Student: The target is a transcriptional regulator from Hyphomicrobiales, or possibly one domain of it: MDDELRDFLRHSLRSVWNIELLLLLSRHQGRAWTAGDLVRELRASDLVVSQGVEGLQQAGLIIAGTDGSYRYSPVTPDLDRLVQQLERVYRERPSTVTKALFSSPTDKLSTFADAFRLKKD

The starting nanobody is: QVQLVESGGGSVQPGESLRLSCQASGRIISKYSMAWYRQAPGKQRELVARILTNGKLNYGDSAWGRFTISRDNTRNTVYLQMTSLNVEDTAVYYCNGFKFSGRGSPSYYHYWGRGTQVTVSS

Where does it sit?

Tutor: Across the target's S73–P77 loop and neighbouring helices, including an acidic stretch at D3, E4 and D7. Numbering runs sequentially along each chain, without an antibody scheme. All structures and binding effects here are computed, not measured, and may be mistaken.

Student: With the starting nanobody as the template, what do G102Y and Y108T in CDR3 do?

Tutor: The mutant ranks worse and cannot be placed reliably. G102 only grazes target E4 and D7, while Y108 rests against target Q58 and A59. Crowding at 102 or lost aromatic surface at 108 could be responsible.

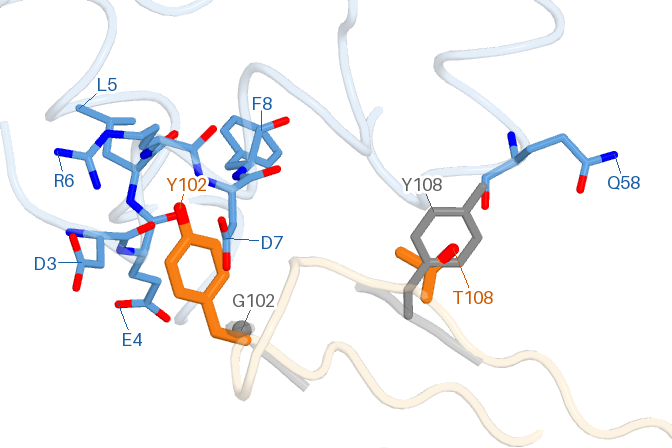
G102Y and Y108T overlaid on the template's pose near target E4, D7 and Q58, with old side chains gray, new ones orange and target residues blue. These views use one predicted model apiece and draw its polar contacts as dashes; only those that persist from model to model count as bonds in the text.

Student: And S33T in CDR1, with L52S and N58L in CDR2?

Tutor: They are predicted to be strongly deleterious, leaving the binding mode uncertain. S33 hydrogen-bonds to the backbone of target V75, L52 covers target V75 and T76, and N58 makes little contact. Serine may uncover a hydrophobic patch, but no mutation is isolated.

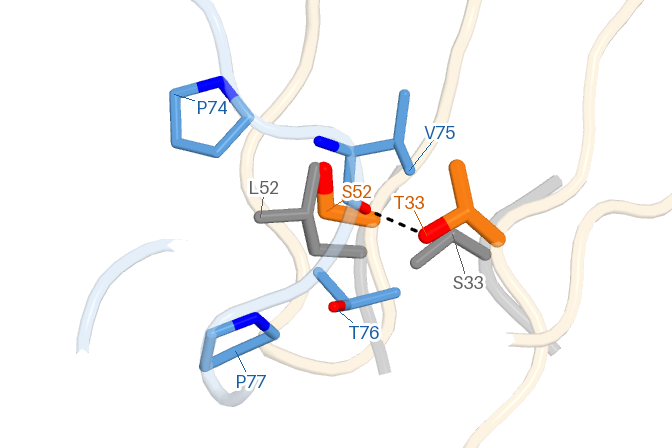
S33T and L52S beside target V75 and T76.

Student: What about N54D and R103P?

Tutor: This pair ranks far worse, with no dependable placement. N54 in CDR2 touches target P77, and R103 in CDR3 forms salt bridges with target D3 and D7. Proline removes that positive charge and restricts the backbone, either of which might matter.

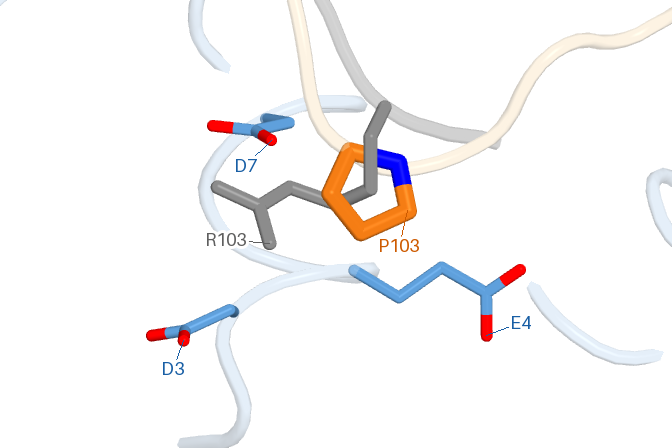
R103P near target D3, E4 and D7.

Student: F98L with Y108A?

Tutor: Predicted binding is much weaker, and the complex is uncertain. F98 in CDR3 nestles among target A59, G60, V75, T76 and L79, with Y108 also against A59. Shrinking both rings probably leaves this surface poorly filled.

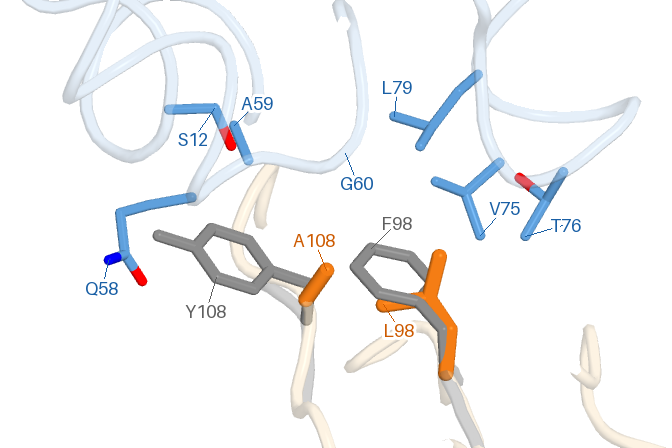
F98L and Y108A overlaid near target A59, V75 and L79.

Student: R50E alone?

Tutor: It is expected to hurt badly, and no convincing arrangement emerges. R50 in CDR2 hydrogen-bonds to target S73, including its backbone, and lies against target V75. Glutamate is shorter and cannot donate to a backbone carbonyl, a likely explanation.

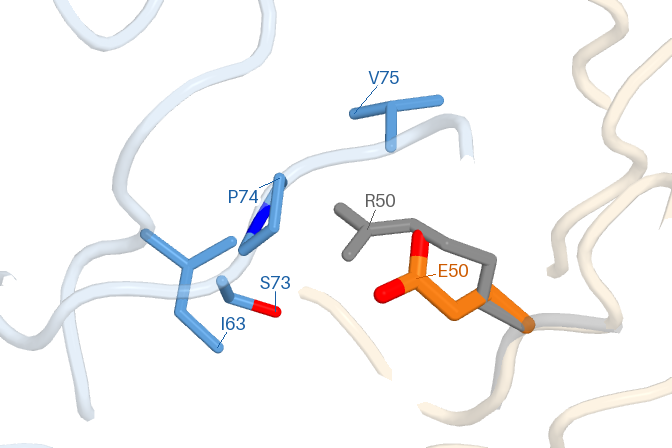
R50E overlaid near target S73 and V75.

Student: How about N54G with F98L?

Tutor: The mutant comes out far behind in the prediction, without a trustworthy position. Glycine removes the side chain touching target P77, and leucine replaces the ring between target G60 and V75. F98L recurs as a suspect, though never alone.

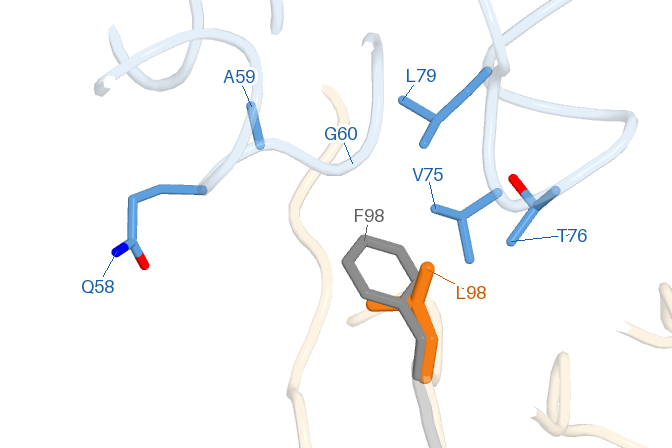
F98L overlaid near target G60, V75 and L79.

Student: F100M, R103N and S105E, all in CDR3?

Tutor: Together they rank far worse, and their contacts cannot be trusted. In the template, F100 meets target D78, L79 and L82, and S105 meets target H11. Losing a ring could cost packing, while removing arginine and adding glutamate makes the loop more negative near an acidic helix.

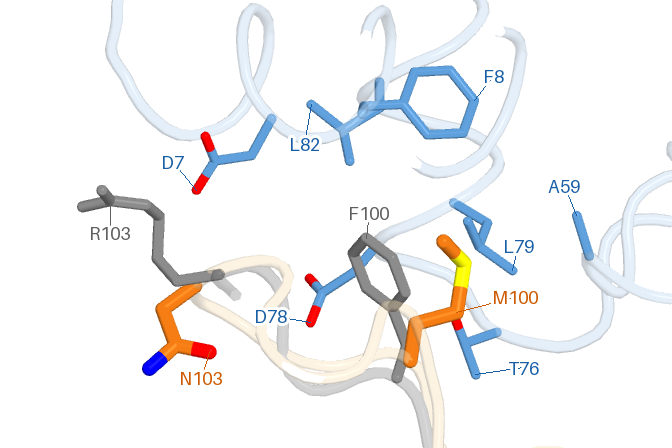
F100M and R103N overlaid near target D7, L79 and L82.

Student: N54D with G102S?

Tutor: This mutant is predicted to bind more tightly and becomes the template. D54 keeps the contact with target P77, and S102 adds a hydrogen bond to target E4, plausibly the gain. G104 loses its bond to target D7, and S105 its contact with target H11. Since D54 is tolerated here, R103P looks the likelier culprit earlier.

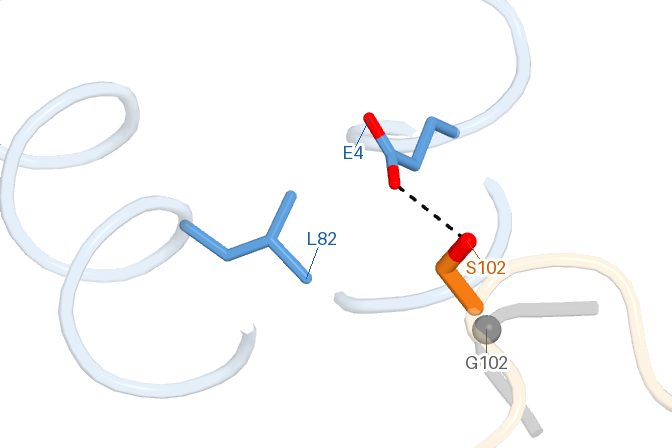
G102S with target E4 and L82.

Student: S33T by itself?

Tutor: It is predicted to be neutral, so the template stands. Threonine retains the hydroxyl and both interactions with target V75, while R103 loses some contact with target E4. The extra methyl apparently adds little.

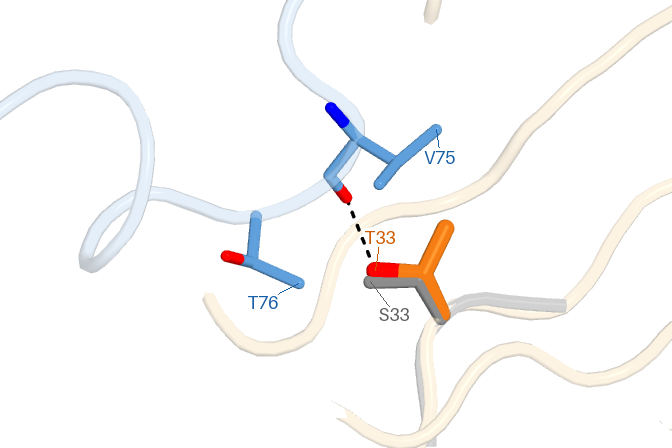
S33T beside target V75 and T76.

Student: And S33T with N58H and H110K?

Tutor: That combination ranks far better, and all three carry forward. H58 hydrogen-bonds to target S73, which asparagine only skimmed. K110 in CDR3 preserves the bond to target Q58's backbone. Elsewhere, P106 settles against target D7 and H11, and Y108 bonds to target S12, although R103 loses its bridge to target D7 and F98 its contact with target A59. With T33 neutral alone, the gain probably involves H58, K110 or both.

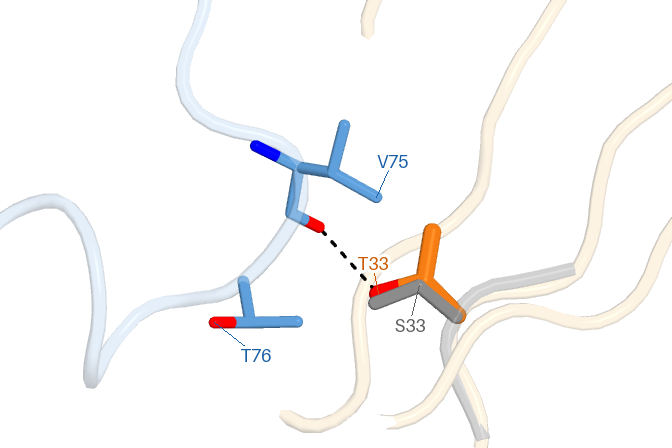
S33T near target V75 and T76, with the old binder overlaid on the new pose.

Student: What happens with R27K, Y108K and Y109H?

Tutor: They are expected to hurt greatly. Positions 27 in CDR1 and 109 in CDR3 have little or no target contact either way, but K108 loses tyrosine's interactions with target S12 and A59. The nanobody shifts, and S102 lets go of target E4. This suggests that Y108 helps anchor the loop.

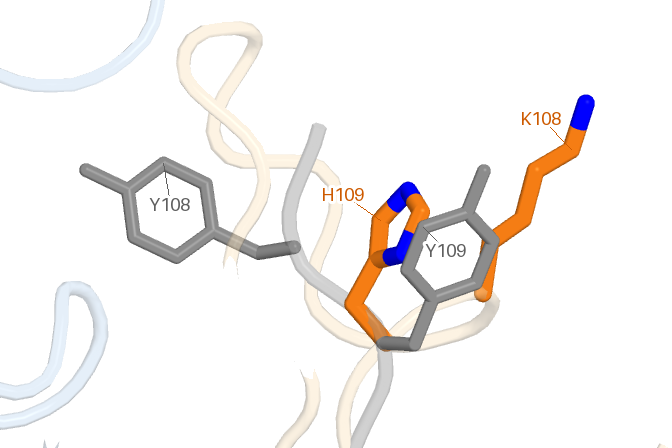
Y108K and Y109H, with the old binder overlaid on the new pose and no target residue close enough to draw.

Student: G104P?

Tutor: It comes out ahead in the prediction and joins the template. Like glycine, proline hardly reaches target D7. However, R103 gains a salt bridge to target E4, and framework D61 a hydrogen bond to target T66. Proline may help indirectly by stiffening CDR3 in a suitable shape.

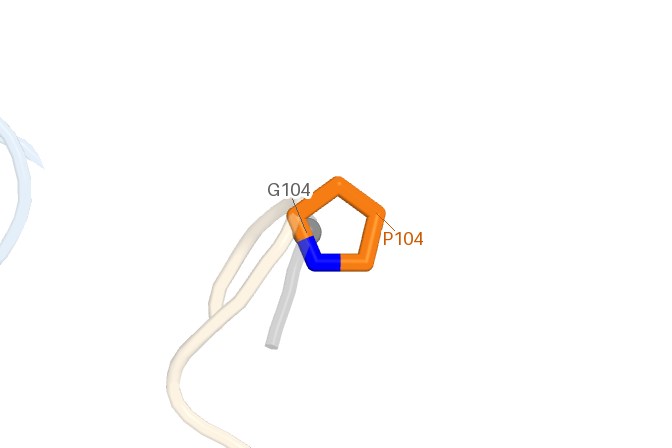
G104P, with no target residue close enough to draw.

Student: S102N?

Tutor: The mutant is predicted to bind more weakly. Asparagine still touches target E4, but bonds to its backbone instead. R103's bridge to that glutamate disappears, as does Y108's bond to target A59, despite new framework contacts. The smaller serine seems to fit this network better.

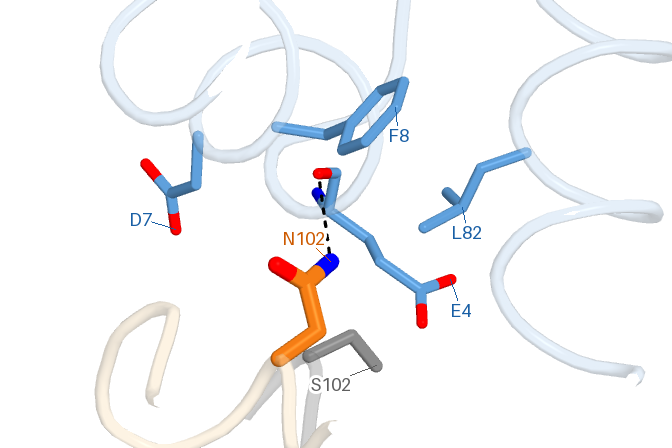
S102N among target E4, D7, F8 and L82.

Student: R103Y, Y109F and Y111K?

Tutor: These rank worse. Tyrosine at 103 gives up the salt bridge to target E4 and finds no lasting partner. Positions 109 and 111 lack steady contacts before and after, so the missing charge pair is the simplest inference.

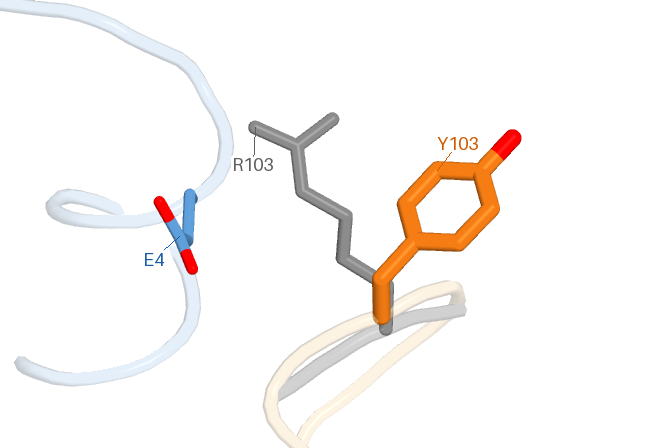
R103Y near target E4.

Student: K56Y with P104G?

Tutor: The prediction puts this mutant far behind, with its placement in doubt. K56 in CDR2 only brushes target D80, so direct contacts explain little. Glycine undoes the earlier gain, but previous templates tolerate it, so K56Y may contribute too.

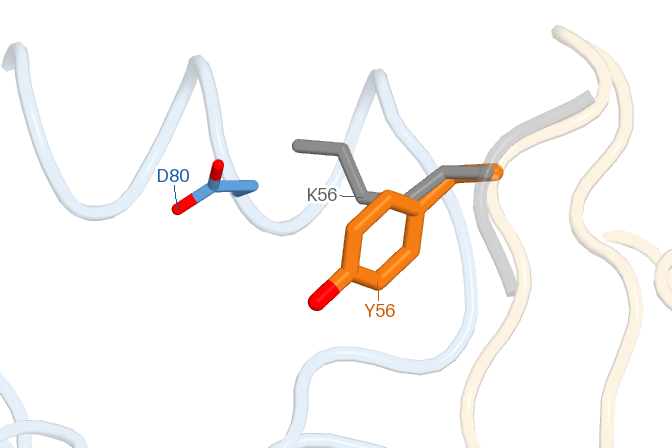
K56Y overlaid near target D80.

Student: F100Q and S107F?

Tutor: They are predicted to be highly deleterious. Q100 keeps contact with target L79 but loses target D78 and L82, and S102's bond to target E4 breaks. F107 reaches target R117, where serine had no steady partner, without rescuing the mutant. A polar amide probably suits the leucine patch poorly.

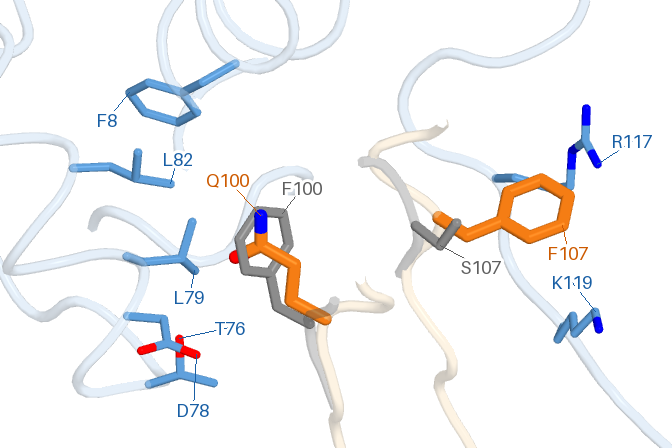
F100Q and S107F with target D78, L79, L82 and R117.

Student: Which design is best overall?

Tutor: The one carrying S33T, N54D, N58H, G102S, G104P and H110K. It ranks far better than the start, with a confidently modelled interface: QVQLVESGGGSVQPGESLRLSCQASGRIISKYTMAWYRQAPGKQRELVARILTDGKLHYGDSAWGRFTISRDNTRNTVYLQMTSLNVEDTAVYYCNGFKFSSRPSPSYYKYWGRGTQVTVSS

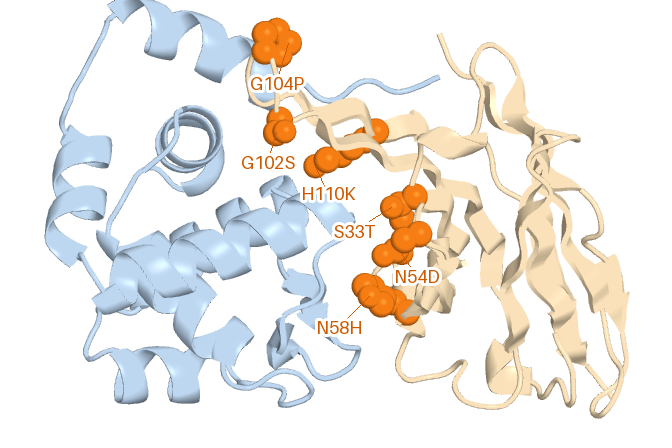
The final complex, with the target pale blue, the nanobody pale orange and side chains that differ from the start as orange spheres.

Student: So what does this target want from a binder?

Tutor: The predictions favor aromatic rings at nanobody positions 98, 100 and 108, covering target V75, L79, L82 and A59, with leucine at 52 against the target's loop. That loop also suits hydrogen-bond donors: serine or threonine at 33, arginine at 50 and histidine at 58. Target E4 is best met by a small hydroxyl at 102 and a positive charge at 103, with proline at 104 behind them, while lysine at 110 bonds to target Q58.

The predictions argue against glutamate at 50 and asparagine at 102, each tested alone. Larger side chains at 102, replacing the three rings and removing R103 also look unwise, although that evidence comes largely from combined mutations.